# Nanobody recognition of an antibiotic biosynthesis monooxygenase

Target, an antibiotic biosynthesis monooxygenase from the PVC group: MICMNIILTVQEDHKIEVVRDLLCEAMRKSRNEPGCERFDVYQSQSNPNEFTMIEHWSSQEALDAHRQAEAYTTIYKPQVIPLVERVGHPVMLLD

Starting nanobody, numbered sequentially along the chain: EVQLVESGGGTVQPGGSLRLSCEVSGTDFSLLNLGWDRQAPGKQRELVATISSSGKIIYADSVKGRFAISRDKDKNTVYLEMNNLKPEDTAVYYCDVEGFGKEDGIDFFSWGQGTQVTVSS

All structures and outcomes were computed rather than measured, so any gain, loss or retention of binding was a computational prediction.

## Round 1

The CDR3 swaps I106E and D107T ranked worse, and the starting design remained the parent. Binder Ile106 had been peripheral, but Asp107 had formed salt bridges with target Arg67 and Arg86, which neutral threonine cannot replace. The variant gave no reliable model, so that explanation remained an inference.

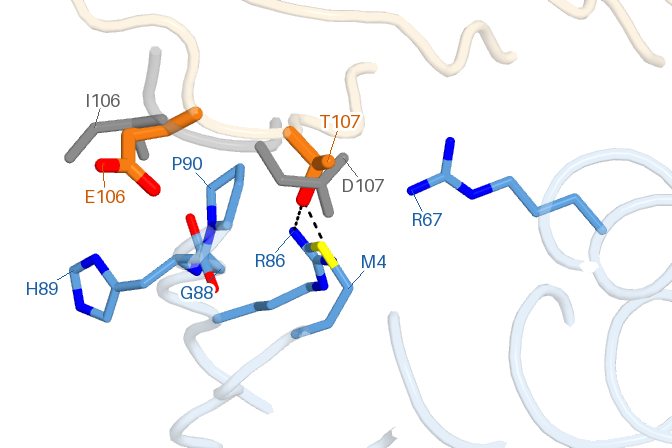
I106E and D107T near target Arg67, Arg86 and Gly88, with old side chains gray, new ones orange and target residues blue. In every panel, a dashed line is a polar contact in that particular model; only those that persist from model to model count as bonds in the text.

## Round 2

S52N in CDR2 and E98D in CDR3 were predicted to improve binding and gave a new parent. Where serine had only grazed target Gln68, binder Asn52 lay against it and formed a hydrogen bond. The shorter Asp98 kept the salt bridge to target Arg67 but lost contact with Tyr72. The amide pairing plausibly helped, though neither swap was tested alone.

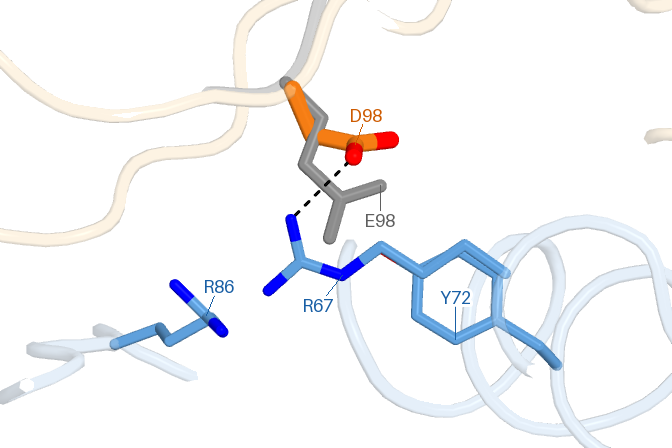
E98D beside target Arg67, Tyr72 and Arg86.

## Round 3

With I58L in CDR2 and G105D in CDR3, predicted affinity fell, and the parent stayed. Binder Leu58 rested against target Gln68 as isoleucine had, while Asp105, like glycine, only skimmed target Pro90. The contacts did not explain the decline.

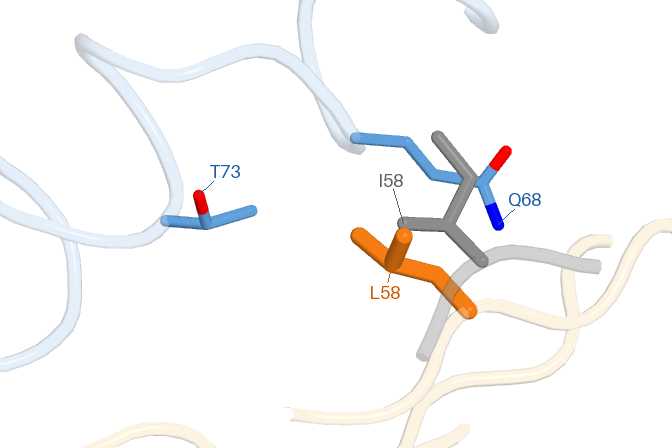
I58L beside target Gln68 and Thr73.

## Round 4

N52V and D107P ranked far worse and were discarded. No dependable complex emerged. Valine lacks the amide with which binder Asn52 had bonded to target Gln68. Proline lacks both the charge and the backbone NH of Asp107, whose main chain had bonded to target Arg86 and Gly88. Either loss could have mattered.

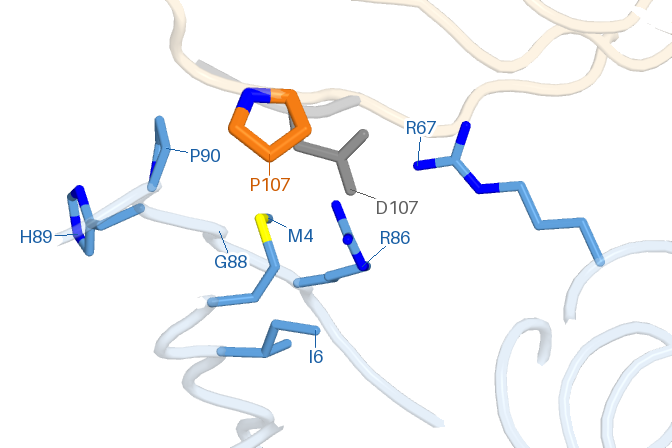
D107P near target Arg67, Arg86 and Gly88.

## Round 5

The calculation favored S53K in CDR2 with F109I in CDR3, and both entered the parent. Binder Lys53 formed a salt bridge with target Asp64, which serine had scarcely reached. Ile109 kept phenylalanine's contact with target Ile81 and exchanged Lys77 for Arg86. Charge pairing, a better nonpolar fit or both may have contributed.

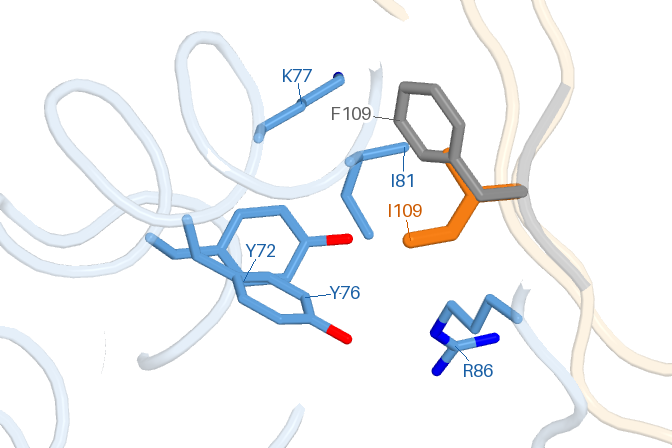
F109I among target Lys77, Ile81 and Arg86.

## Round 6

G105V and I109L were strongly disfavored by the calculation, leaving the parent unchanged. Binder Val105 stayed marginal to target Pro90, and Leu109 touched target Lys77 and Ile81 but not Arg86. These modest shifts hardly explained so large a drop. Both replacements of Gly105 had accompanied declines, suggesting that the loop might need glycine's flexibility.

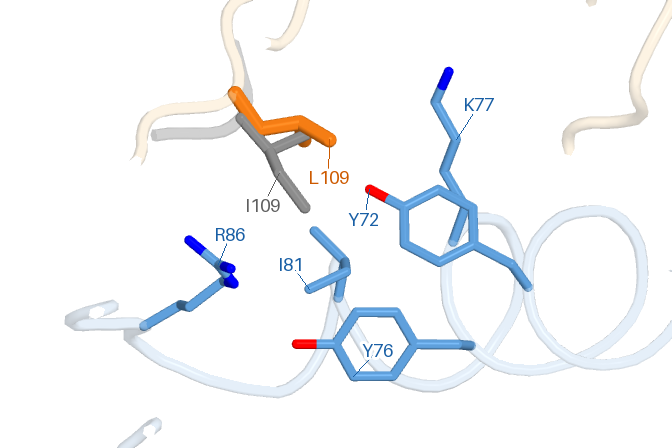
I109L among target Lys77, Ile81 and Arg86.

## Round 7

Predicted affinity fell sharply with N33R in CDR1 and D107Y, and neither was kept. Binder Arg33 traded asparagine's hydrogen bond to target Asp64 for one to the Arg67 backbone, and brought positive charge near target Lys77. Tyr107 retained its main-chain bonds but lost the salt bridges, and binder Asp98 lost its bridge to Arg67. This basic patch was probably left poorly compensated.

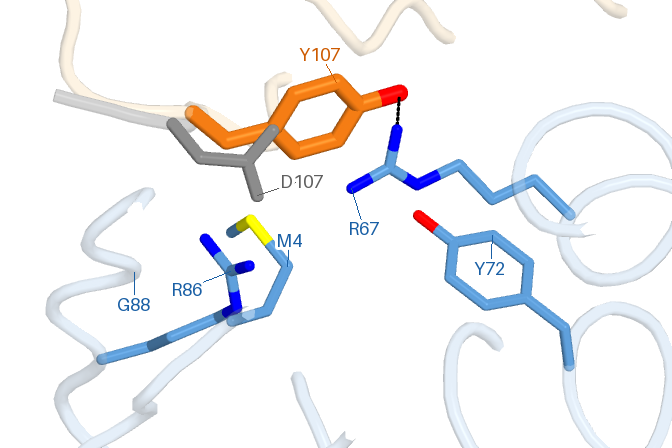
D107Y near target Arg67, Arg86 and Gly88.

## Round 8

I58L, now paired with F108Y in CDR3, ranked about the same, so the parent stood. Binder Leu58 again preserved contact with target Gln68, and either aromatic ring at 108 only brushed target Arg86. Leucine's apparent tolerance made G105D the likelier liability in round 3.

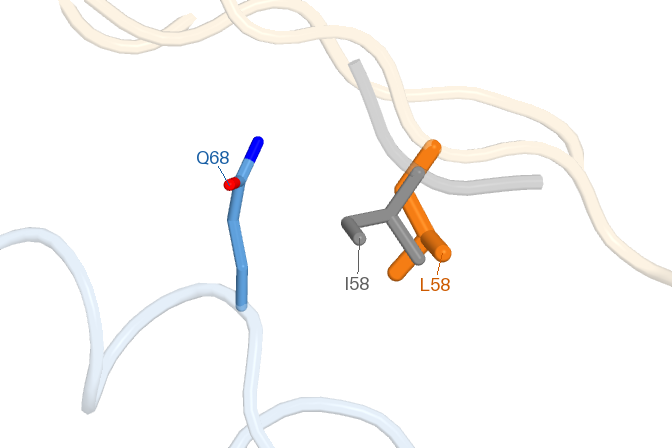
I58L beside target Gln68.

## Round 9

The CDR3 swaps G101S and K102M ranked far better and were carried forward. Neither old residue had held a steady contact. Binder Ser101 merely skirted target Pro90, but Met102 settled against Ile2 and Pro90. Binder Phe100 also gained target Ile2 and Leu63, while Asp107 gained Pro90 and lost Met4 and its main-chain bond to Gly88. Fuller coverage of this nonpolar surface probably drove the pair's gain.

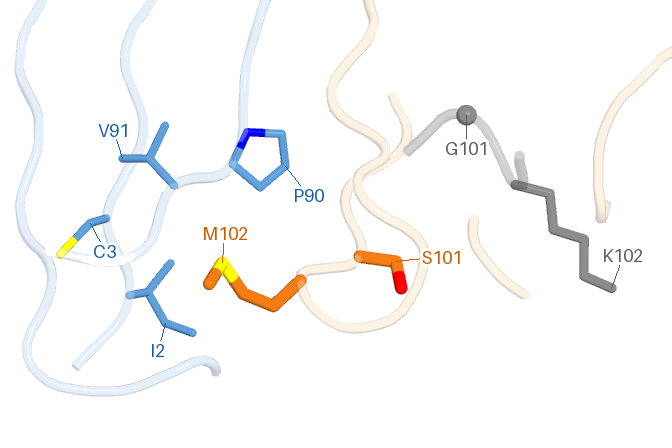
G101S and K102M near target Ile2 and Pro90, with the old binder laid onto the new pose.

## Round 10

L34M in CDR1 with I58V left predicted affinity essentially unchanged, and the parent was retained. Binder position 34 made no lasting target contact with either side chain. The smaller Val58 still reached target Gln68, and a new hydrogen bond from binder Thr50 to Gln68 brought no evident advantage.

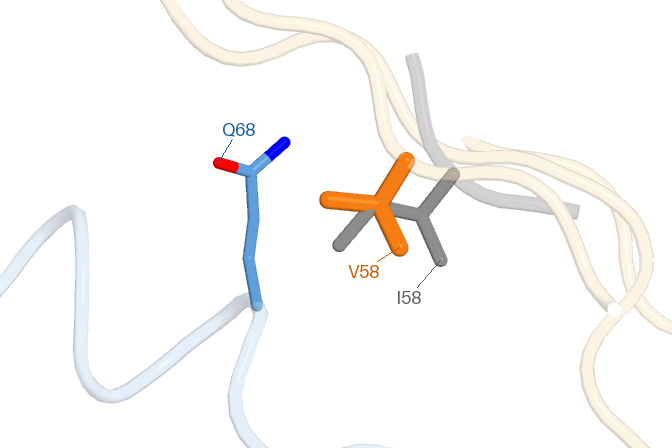
I58V beside target Gln68.

## Round 11

F100Q and D107Q were predicted to impair binding severely and were dropped. Binder Phe100 had nestled among target Ile2, Met4, Leu63, Arg67 and Pro90, whereas polar Gln100 only grazed Pro90. Gln107 hydrogen-bonded to target Arg86 and Gly88 but formed no salt bridges. Those bonds apparently could not offset the combined loss of aromatic packing and charge.

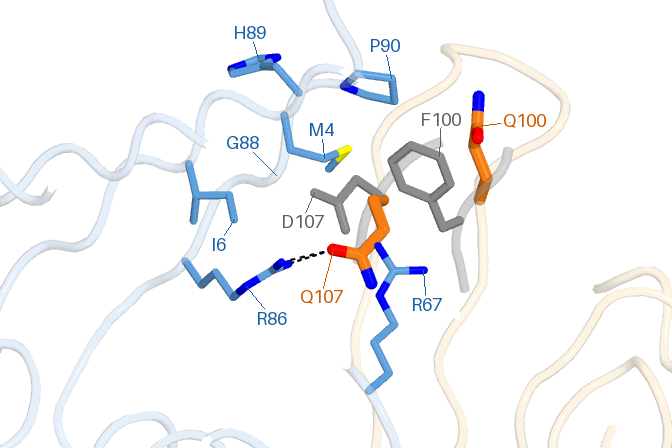
F100Q and D107Q near target Met4, Arg67, Arg86 and Pro90.

## Round 12

D98Y with D107F ranked far worse, and the parent was kept. Binder Asp98 had bridged target Arg67 and Lys77 and hydrogen-bonded to Tyr72, while Asp107 had bridged Arg67 and Arg86. Bulky neutral rings in place of both carboxylates presumably suited this basic surface poorly, although the modelled complex was too uncertain to show how.

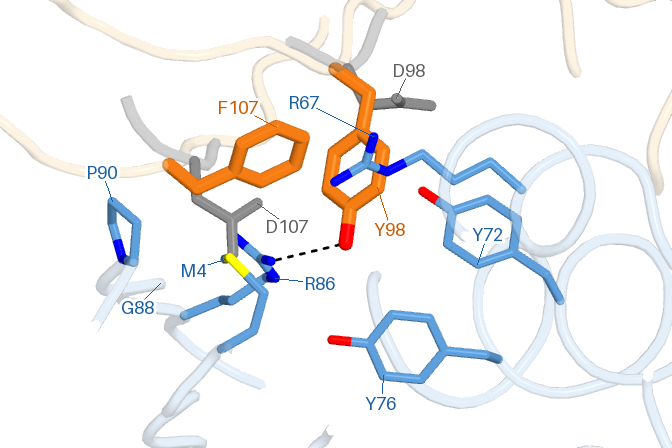
D98Y and D107F near target Arg67, Tyr72 and Arg86.

## Round 13

The calculation was indifferent to the CDR2 swaps T50L and I58N, which were not adopted. Binder Leu50 added target Thr73 to threonine's contact with Gln68, while Asn58 largely withdrew from Gln68. The effects may have cancelled, or both may have been small.

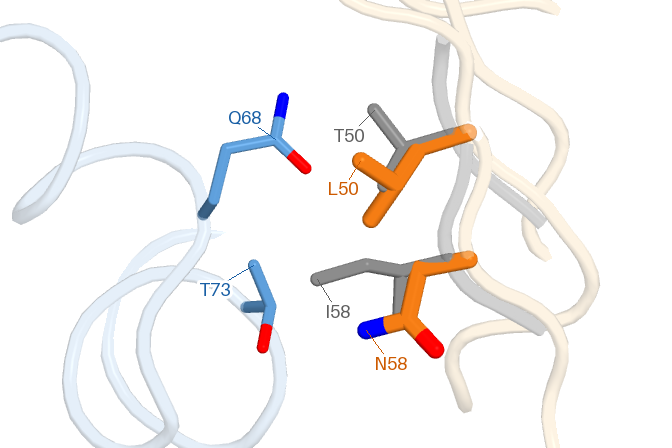
T50L and I58N beside target Gln68 and Thr73.

## Round 14

I58Y and I106S were disfavored by the calculation and set aside. Binder Tyr58 lost most of isoleucine's contact with target Gln68, and position 106 stayed at the fringe of target Pro90. Since Asn58 had lost that Gln68 contact without an overall decline, the contacts left the cause unclear.

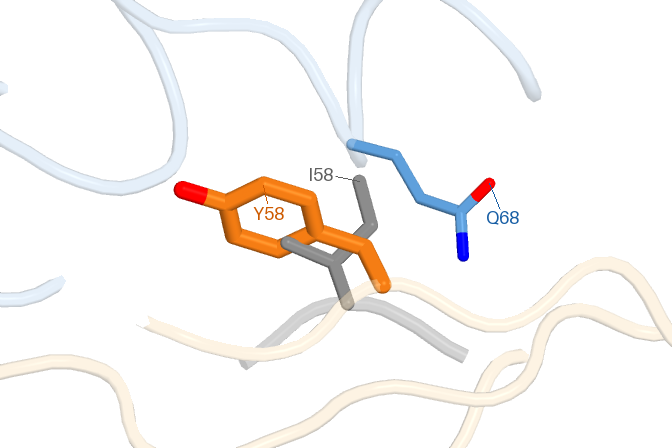
I58Y beside target Gln68.

## Round 15

Predicted affinity held level with N33L and I106W, and the parent stayed. Binder Leu33 lay against target Arg67 and Gln68, where asparagine had only brushed Arg67, but binder Asp98 lost its bridge to that arginine, perhaps offsetting the gain. Despite its bulk, Trp106 engaged target Pro90 no more than isoleucine had.

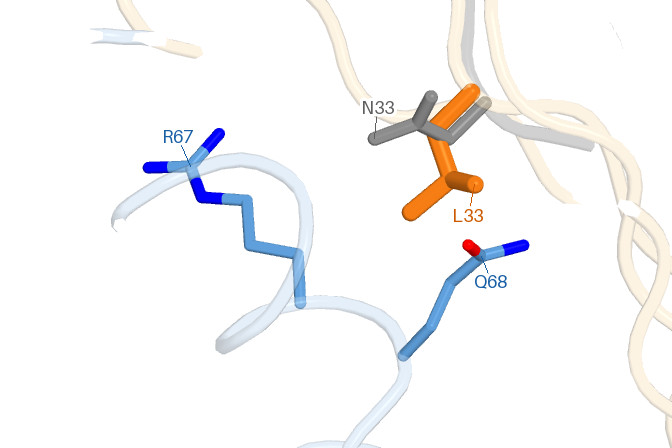
N33L beside target Arg67 and Gln68.

## Round 16

L34S and N52S ranked alongside the parent and did not replace it. Binder position 34 still had no steady target contact. Ser52 touched target Gln68, but the hydrogen bonds to it from Asn52 and the binder's Lys56 backbone disappeared. They seemed dispensable here, tempering the interpretation of round 2.

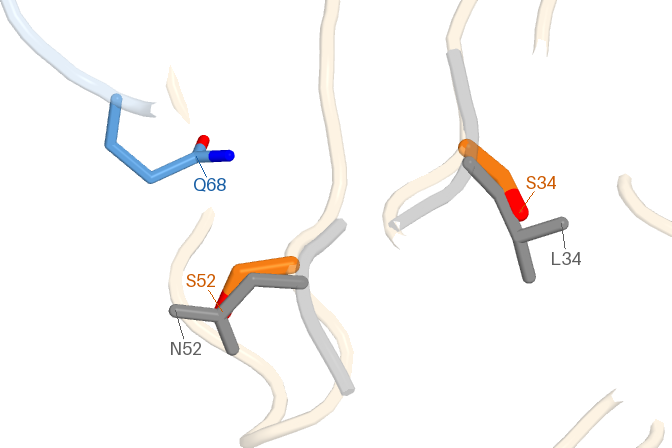
L34S and N52S, shown with target Gln68.

## Round 17

S54K in CDR2 and D104L in CDR3 were predicted to improve binding, and both were kept. Neither old residue had steadily touched the target. Binder Lys54 joined Lys53 in pairing with target Asp64, while Leu104 remained unengaged. The new salt bridge was the visible explanation, though an indirect effect of Leu104 could not be excluded.

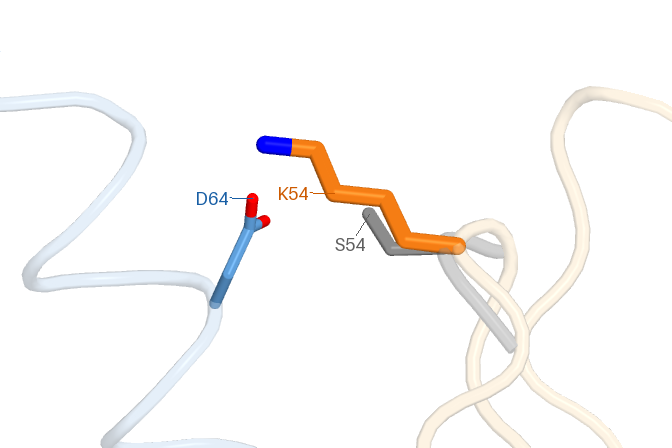
S54K beside target Asp64.

## What the predictions favor

The best design carried S52N, S53K, S54K, E98D, G101S, K102M, D104L and F109I. It ranked far better than the start, with a confidently modelled interface.

Final sequence: EVQLVESGGGTVQPGGSLRLSCEVSGTDFSLLNLGWDRQAPGKQRELVATINKKGKIIYADSVKGRFAISRDKDKNTVYLEMNNLKPEDTAVYYCDVDGFSMELGIDFISWGQGTQVTVSS

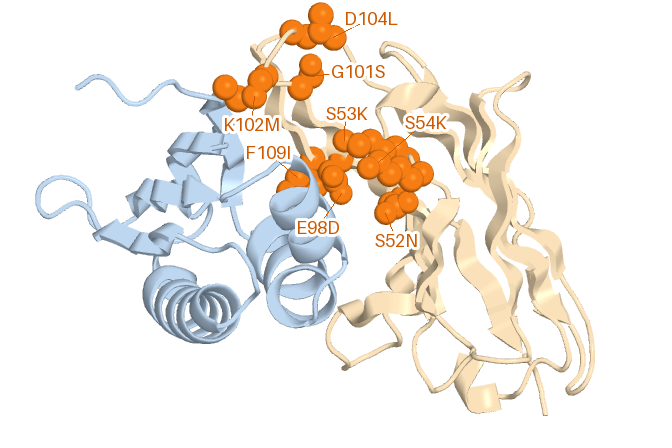
The final complex, with the target pale blue, the binder pale orange and side chains differing from the start as orange spheres.

Because swaps came in pairs, individual preferences remain inferences. The predictions favor matched charges: binder aspartates at 96, 98 and 107 facing target Lys77, Arg67 and Arg86, and binder lysines at 53 and 54 facing target Asp64.

They also favor nonpolar cover. Binder Phe100 spanned the target surface around Ile2, Met4, Leu63 and Pro90, with Met102 alongside at Pro90, while binder Ile109 and framework Trp111 covered target Ile81. Around target Gln68 the demands were looser, with small polar residues accepted at binder position 52 and aliphatic residues or asparagine at 58.

The changes to avoid are those that accompanied predicted losses, above all removing the charge at binder position 107, which ranked worse in every pairing. A polar residue at 100, an aromatic ring at 98, arginine at 33, leucine at 109 and replacement of Gly105 also warrant caution.